The target is a bacterial protein containing a DUF488 domain.

Target sequence: MPLKTKRWCVPSEPDDGFRVLVCRYRPRGLPKAKETWDVWQSNLAPSPELFDAFYGKGRTPITLDAYREQYIQEMASQREAIAALASRVRQGETVTLLCSKDCILEQVCHRTILAELIEAEGASNASA

The binding site spans two stretches of the target, each part helix and part loop. One, from F51 to D65, offers the aromatic rings of F54 and Y55, a loop running through G56, K57, R59 and P61, and the hydrophobic L64. The other, from K101 to V108, sets the charged K101 and D102 beside the hydrophobic I104 and L105.

The starting design is a 64-residue minibinder that meets this site with two helices: QFNFGKNYEGYTAEELEKQLLYAMHEYYYFLRNYKGEDAEKRKEKYQRAIKKLYALYKAAKAAQ

Backbone model:
């Protein structure tokens, strides 16, 4: 698969290719020597404000659709970073997006949305 | 306090979404604050409840 998603704590596999941590914050308590990602791009994580709007305690959360739409809007300013990942995939590399160890529902996780954005960017650039 | 045994019969997709989001909020609050020895067992209960809620939500959405 040219584009994979995992939680960062899942063991790396030889076919993971280029591994990108897309968490806002570096995992607590993890020694630098035990890091398994090739690059950390915190700019590809949802903002703290968006994260709190969806996951935060003490308020009515925004809906699943609203979270997805707002994350996509935030990623509009990250087009260059997304295009770079899409270029790697177009050149035959596998890219693996790594999210929080605490992620419980991958279907709504930003890593899944981001994978869709990278695929869309690759298709747009390739067919232009 | 989240009710792991709650019956969702008759819930609309909108109601199921609210329950799912509430469960996810309770899960993240639990992760930050709970220090009991049964933390891993409780985490598994949250995982099962949240995955069940998501499946019910998706089924309700498909039926609309």
């Amino acid at each position: 698969m040219p584009l994979k998603t995992k939680r960062w704590c899942v063991p790396s596999e030889p076919d993971d290719g280029f591994r990108v941590l897309v968490c806002r914050y570096r995992p607590r308590g993890l020694p630098k020597a035990k890091e398994t990602w090739d690059v950390w791009q915190s700019n590809l994580a949802p903002s703290p404000e968006l994260f709190d709007a969806f996951y935060g305690k003490g308020r009515t959360p925004i809906t699943l659709d609203a979270y997805r739409e707002q994350y996509i809007q935030e990623m509009a300013s990250q087009r260059e970073a997304i295009a770079a990942l899409a270029s790697r995939v177009r050149q035959g590399e596998t890219v693996t997006l790594l999210c929080s160890k605490d992620c419980i529902l991958e279907q709504v996780c930003h890593r899944t949305i981001l994978a869709e954005l990278i695929e869309a960017e690759g298709a747009s650039n390739a067919s232009a | 306090q989240f009710n792991f045994g709650k019956n969702y019969e008759g819930y609309t997709a909108e109601e199921l979404e609210k329950q799912l989001l509430y469960a996810m909020h309770e899960y993240y609050y639990f992760l930050r604050n709970y220090k009991g020895e049964d933390a891993e067992k409780r985490k598994e209960k949250y995982q099962r409840a949240i995955k069940k809620l998501y499946a019910l939500y998706k089924a309700a959405k498909a039926a609309q």

Each mutant makes one swap in the current lead, the best design so far, and is compared with it. All structures and binding outcomes here are computational estimates, and none has been measured.

## Mutant 1: H25Y

Binder H25, in helix 1, hydrogen-bonds to the backbone of target F54 and G56 and rests against Y55, G56 and P61. Swapping it for tyrosine is predicted to leave binding about the same, so the starting design stays. The new ring touches target G56 and K57 without those hydrogen bonds, and binder Y29 loses contact with K57. The larger aromatic surface may make up for the missing bonds.

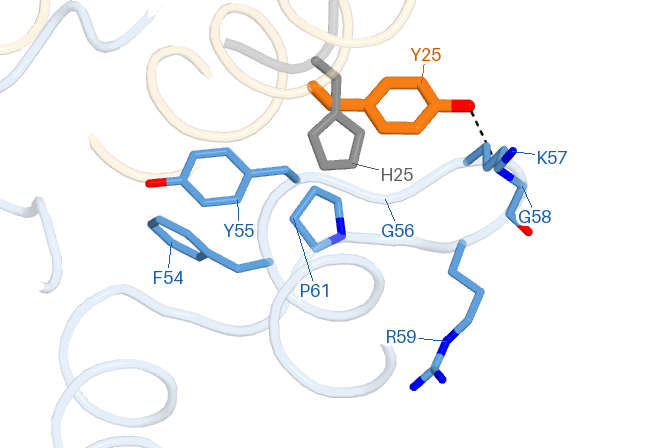
H25Y, with the old side chain in gray, the new one in orange, and target residues including F54, G56, K57 and P61 in blue. The close-ups each come from a single predicted structure, whose polar contacts are dashed; only those that persist from model to model count as bonds in the text.

## Mutant 2: Y27F

This swap removes the hydroxyl from binder Y27, a helix 1 residue that hydrogen-bonds to the backbone of target D102 and lies against I104. It is predicted to be tolerated, without a gain, and is not kept. Phenylalanine loses the bond but still meets target I104, while binder M24 picks up target I104 and L105. Such shifts in packing may offset the loss.

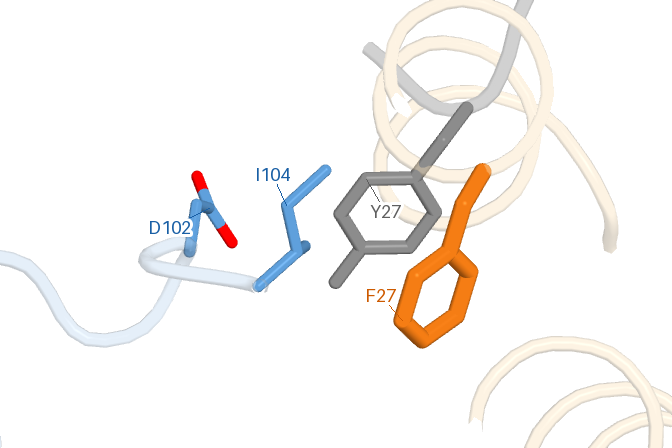
Y27F beside target D102 and I104.

## Mutant 3: Q47N

In helix 2, binder Q47 sits against target I104, and asparagine shortens it by one methylene. The swap is predicted to be advantageous, and this mutant becomes the current lead. N47 still touches target I104, and new contacts appear elsewhere: binder Y27 rests against target D102, binder Y28 against target F51, and binder K51 against target I104. A shorter side chain may let the surrounding surfaces settle closer together.

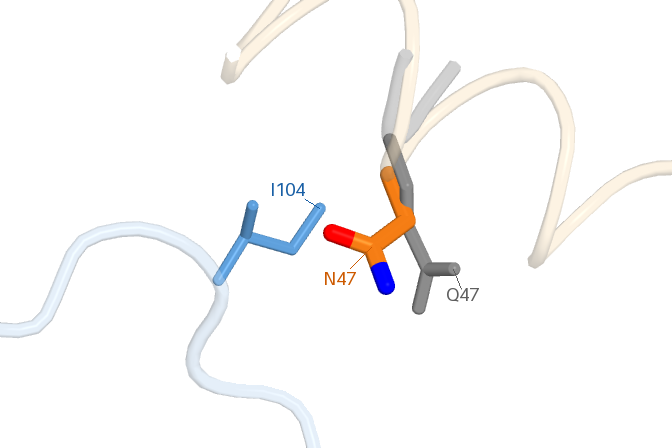
Q47N next to target I104.

## Mutant 4: H25Q

Glutamine now replaces binder H25, which in the current lead bonds to the backbone of target F54 and G56 and touches Y55 and P61. This is predicted to boost binding, so H25Q is carried forward with Q47N. Q25 hydrogen-bonds to the backbone of target G56 and R59 and lies along Y55, G56, K57 and P61. Binder L21, Y22 and E26 also gain contacts with target L64, P61 and K57, respectively. A flexible amide, able to donate and accept hydrogen bonds, probably fits this loop better than a rigid ring.

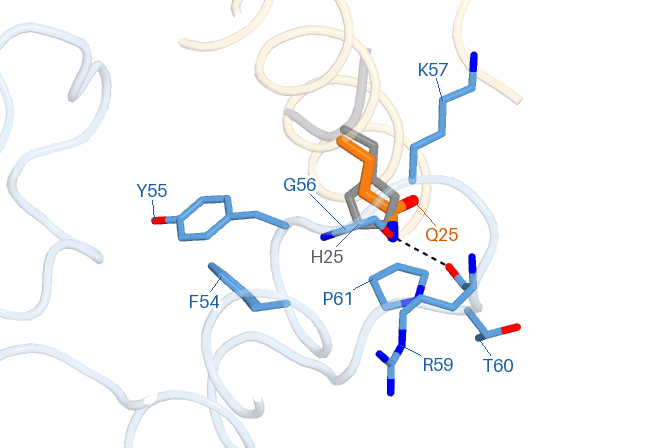
H25Q with target F54, Y55, G56, K57, R59 and P61.

## Mutant 5: K43G

Binder K43, in helix 2, forms a salt bridge with target D102 while lying near the like charge of target K101. Replacing it with glycine is predicted to be damaging, and the lysine stays. G43 makes no lasting target contact, and binder Y27 loses its hold on target D102 too. Losing the salt bridge likely outweighs any relief from repulsion, and glycine may also loosen the helix.

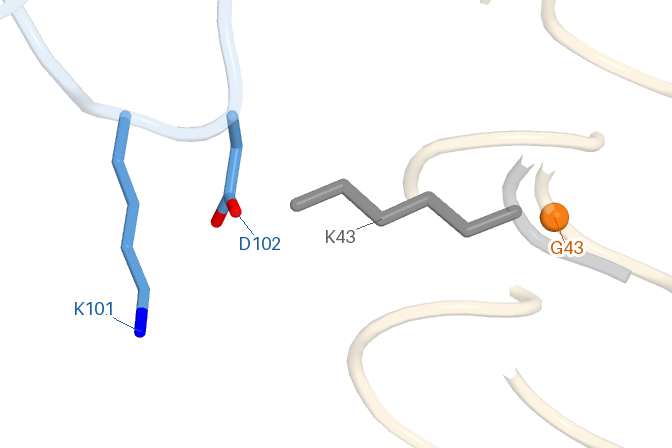
K43G near target K101 and D102.

## Mutant 6: Y57A

Late in helix 2, binder Y57 leans on target L64. Cutting it back to alanine has little predicted effect, and the current lead stands. A57 no longer reaches the target, and binder E17 loses its contact with target T63. The ring may be dispensable because binder E17 and L21 still cover target L64.

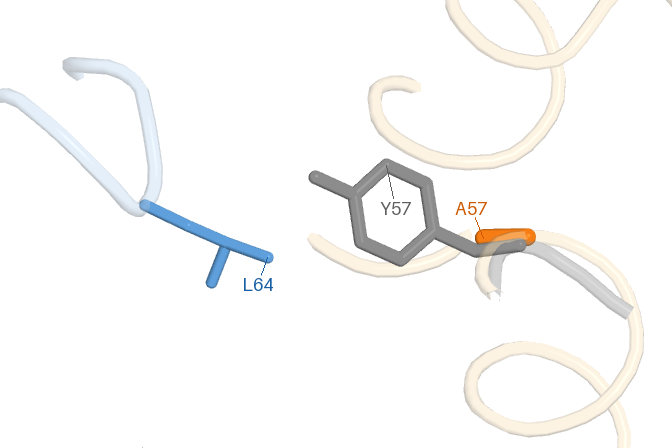
Y57A beside target L64.

## Mutant 7: Q25R

Arginine takes the place of binder Q25, which bonds to the backbone of target G56 and R59 and touches Y55, G56, K57 and P61. The swap is predicted to diminish binding, so glutamine remains. R25 keeps the bond to target R59 and the contacts with Y55 and P61, but gives up G56 and K57. Binder Y22 and E26 also lose packing against the loop. Arginine may be too long for this spot, and its charge may sit poorly near target K57 and R59.

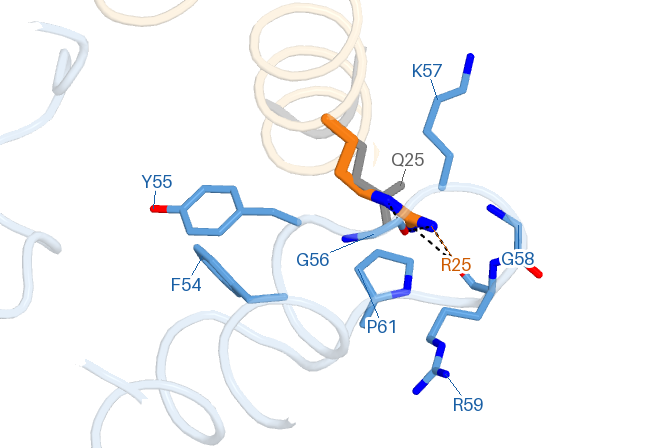
Q25R with target Y55, G56, K57, R59 and P61.

## Mutant 8: Y46V

Binder Y46, in helix 2, only grazes target I104. Changing it to valine is predicted to be damaging, and the swap is dropped. V46 has no persistent target contact. Binder Y27 and K51 lose packing against target D102 and I104, respectively, although binder Y28 gains a bond to the D102 backbone. The old residue's own contact hardly explains the result. Valine, branched close to the backbone and less suited to helices, may disturb the placement of its neighbors.

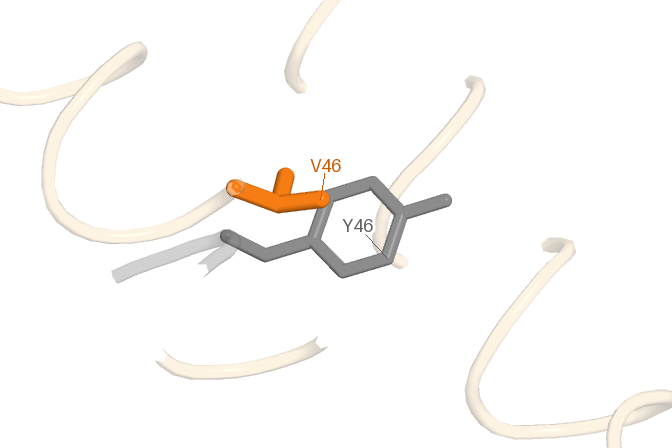
Y46V, with no target residue close enough to be drawn.

## Mutant 9: E26Y

In helix 1, binder E26 lies against target K57 and forms a salt bridge with it. A tyrosine here is predicted to be neutral and is not adopted. Y26 keeps the contact without the charge pairing. An aromatic ring along the lysine's side chain may be a fair exchange for a salt bridge, which often contributes little when exposed to water.

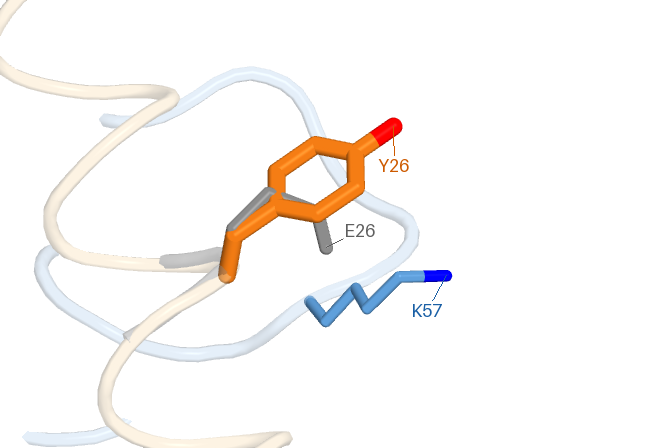
E26Y next to target K57.

## Mutant 10: K51I

This mutant puts isoleucine in place of binder K51, which touches target I104 from helix 2. Predicted binding hardly moves, leaving the current lead in place. I51 touches the same residue, suggesting that the hydrocarbon part of lysine already supplies what this contact needs.

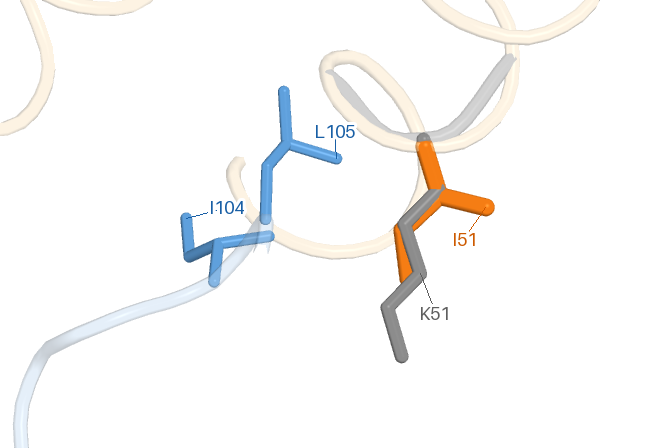
K51I with target I104 and L105.

## Mutant 11: K43R

Binder K43, paired with target D102 and close to target K101, becomes arginine. The swap is predicted to be tolerated but brings no advantage, so lysine is retained. R43 preserves the salt bridge and adds a hydrogen bond to the backbone of target K101, while approaching the positive charge of target R7. Taken with the glycine mutant, this suggests that a positive partner for D102 matters more than which residue provides it.

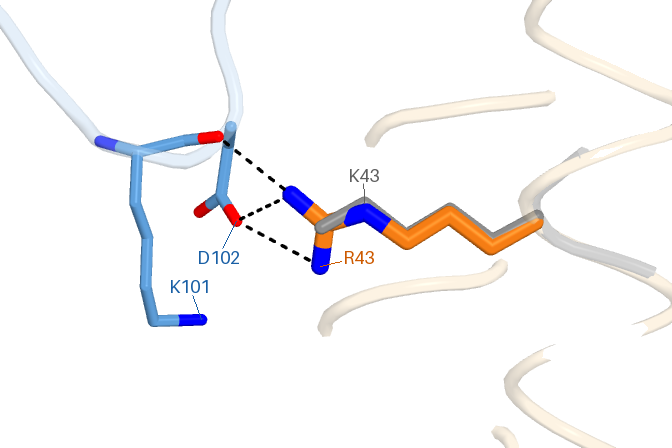
K43R beside target K101 and D102.

## Mutant 12: G5E

Binder G5 lies in the loop before helix 1 and has no regular contact with the target. Glutamate there is predicted to make little difference and is not carried forward. E5 does not engage the target either, which probably explains the result. Binder Y22 slips off target P61 at no evident cost.

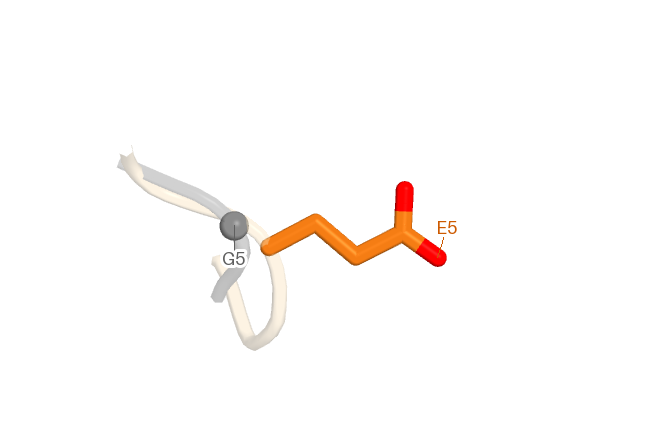
G5E, with no target residue near enough to appear.

## Mutant 13: K51M

Methionine, uncharged and of similar length, replaces binder K51 where it meets target I104. The prediction is for essentially unchanged binding, and the current lead holds. M51 only brushes target I104 and L105. With lysine, isoleucine and methionine faring alike, this position appears to be a permissive edge of the hydrophobic patch.

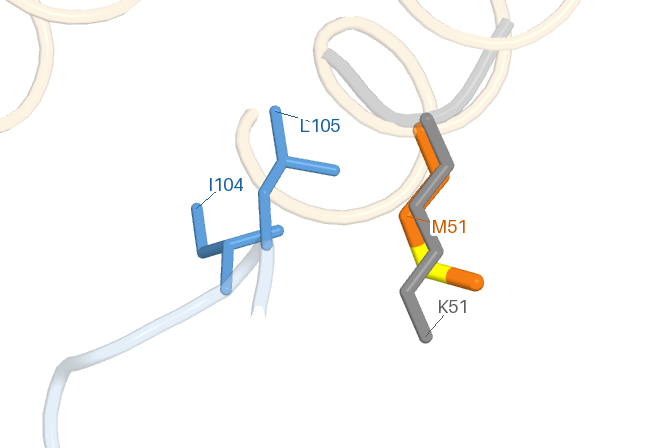
K51M near target I104 and L105.

## Mutant 14: Y22F

Binder Y22, in helix 1, rests against target P61, and phenylalanine removes its hydroxyl. This is predicted to be tolerated, with no gain to carry forward. F22 makes no sustained contact with the target. The lost contact is probably minor, since binder L21 and Q25 also touch that proline.

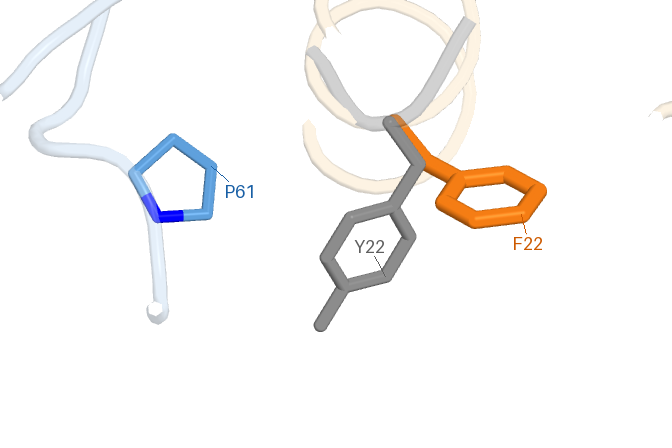
Y22F beside target P61.

## Mutant 15: L56E

In helix 2, binder L56 makes no consistent target contact. Swapping it for negatively charged glutamate leaves predicted binding much as it was, and leucine stays. E56 is likewise uninvolved in the interface. Both residues suit a helix, which may be why such a different chemistry matters so little.

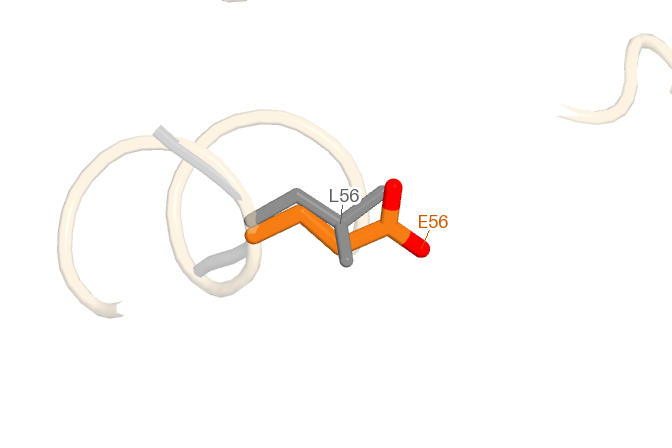
L56E, with no target residue within drawing distance.

## Mutant 16: L31V

Binder L31 touches target D102 from late in helix 1. The smaller valine is predicted to be neutral, so the current lead is unchanged. V31 still reaches D102, and other contacts rearrange. Binder Y28 trades target F51 for D102, binder M24 gains target V108, and binder K51 exchanges packing against target I104 for a bond to its backbone. The gains and losses seem to balance.

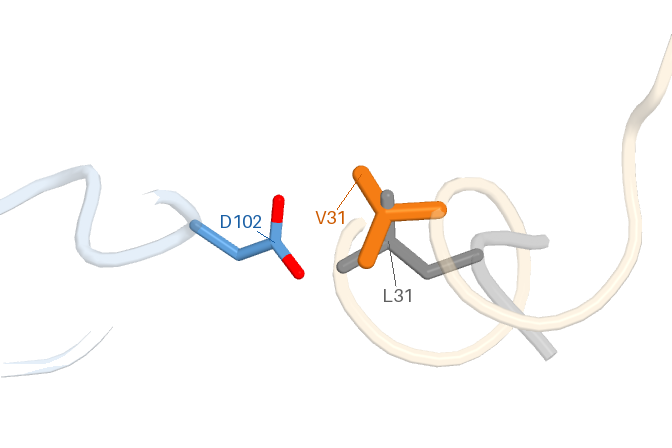
L31V next to target D102.

## Mutant 17: Y27L

Leucine replaces binder Y27, which now lies against target D102 and I104 and hydrogen-bonds to the D102 backbone. Binding is predicted to diminish, and tyrosine is kept. L27 touches only target I104, and binder Q25 and E26 lose packing against target K57. New contacts from binder M24 and Q25 apparently do not compensate. Phenylalanine also lacks the hydrogen bond yet is predicted to be tolerated, so the aromatic ring may be what counts, although that swap is made in the starting design.

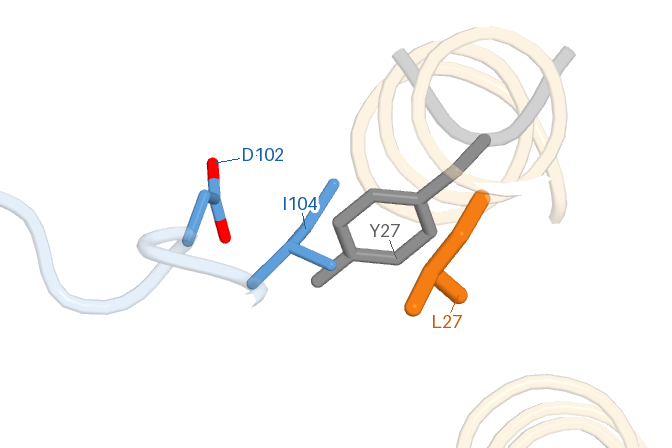
Y27L with target D102 and I104.

## Mutant 18: M24W

In the middle of helix 1, binder M24 nestles against target F54 and Y55. Swapping it for tryptophan is predicted to be severely damaging, and the mutant is set aside. W24 touches those residues and also target L64, L105 and V108, while binder L20 loses target L105. The added contacts do not explain the drop. The bulky, rigid ring may wedge between the two stretches of the site and strain a fit that flexible methionine allows.

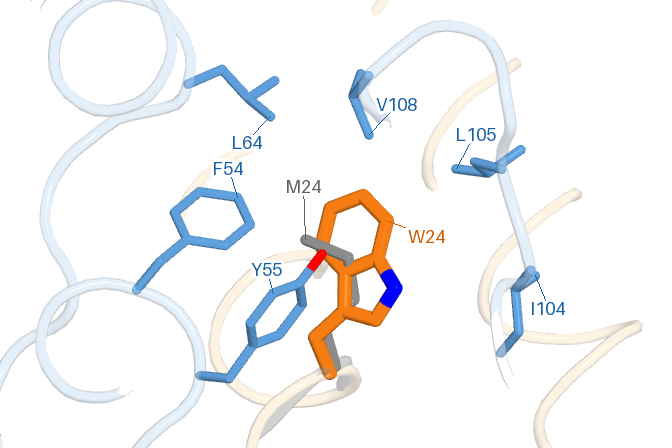
M24W among target F54, Y55, L64, I104, L105 and V108.

## Mutant 19: Y22L

Binder Y22, whose side chain meets target P61, is changed to leucine. No appreciable change in binding is predicted, and the current lead remains. Like phenylalanine, leucine loses regular contact with the target, supporting the idea that this position contributes little.

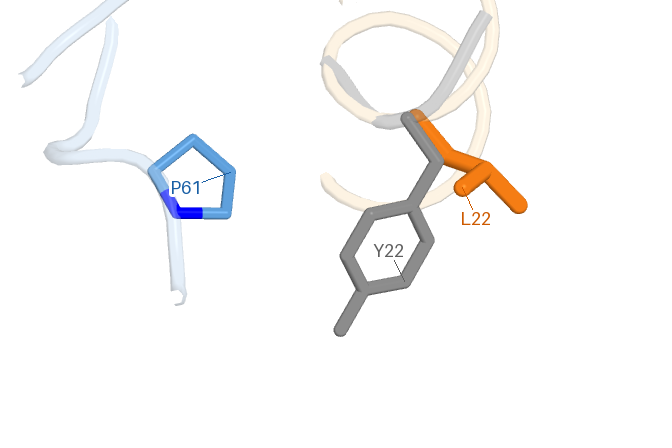
Y22L near target P61.

## The final design

The best design overall is mutant 4, which carries Q47N and H25Q and is predicted to bind far better than the starting design.

Final sequence: QFNFGKNYEGYTAEELEKQLLYAMQEYYYFLRNYKGEDAEKRKEKYNRAIKKLYALYKAAKAAQ

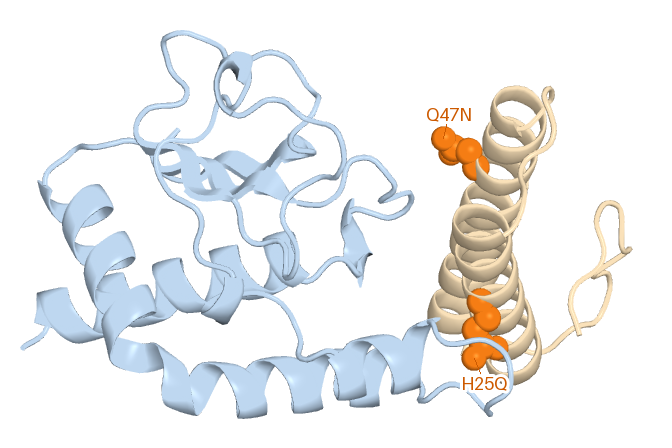
The whole final complex, with the target in pale blue, the binder in pale orange, and the side chains changed by H25Q and Q47N as orange spheres.

## What this target wants from a binder

At the target's G56 to P61 loop, the predictions favor a neutral, flexible hydrogen-bonding partner. Glutamine at binder position 25 does better than histidine or arginine, while tyrosine only matches histidine. Next door, against target F54 and Y55, they strongly favor methionine over tryptophan at binder position 24.

Around target D102 and I104, the predictions favor a binder with a positive side chain at 43, an aromatic ring at 27 and the short amide of asparagine at 47. They also favor tyrosine over valine at 46, despite its slight direct contact. Binder E17, L20, L21, Y28, Y29, I50 and Y54 line the interface too, but no swap tests their preferences. Binder positions 5, 22, 26, 31, 51, 56 and 57 accept the swaps tried with little predicted effect.

The changes to avoid in the binder, according to the predictions, are tryptophan's bulk at 24, a long positive side chain at 25, leucine in place of the ring at 27, glycine in place of the salt bridge partner at 43, and valine at 46.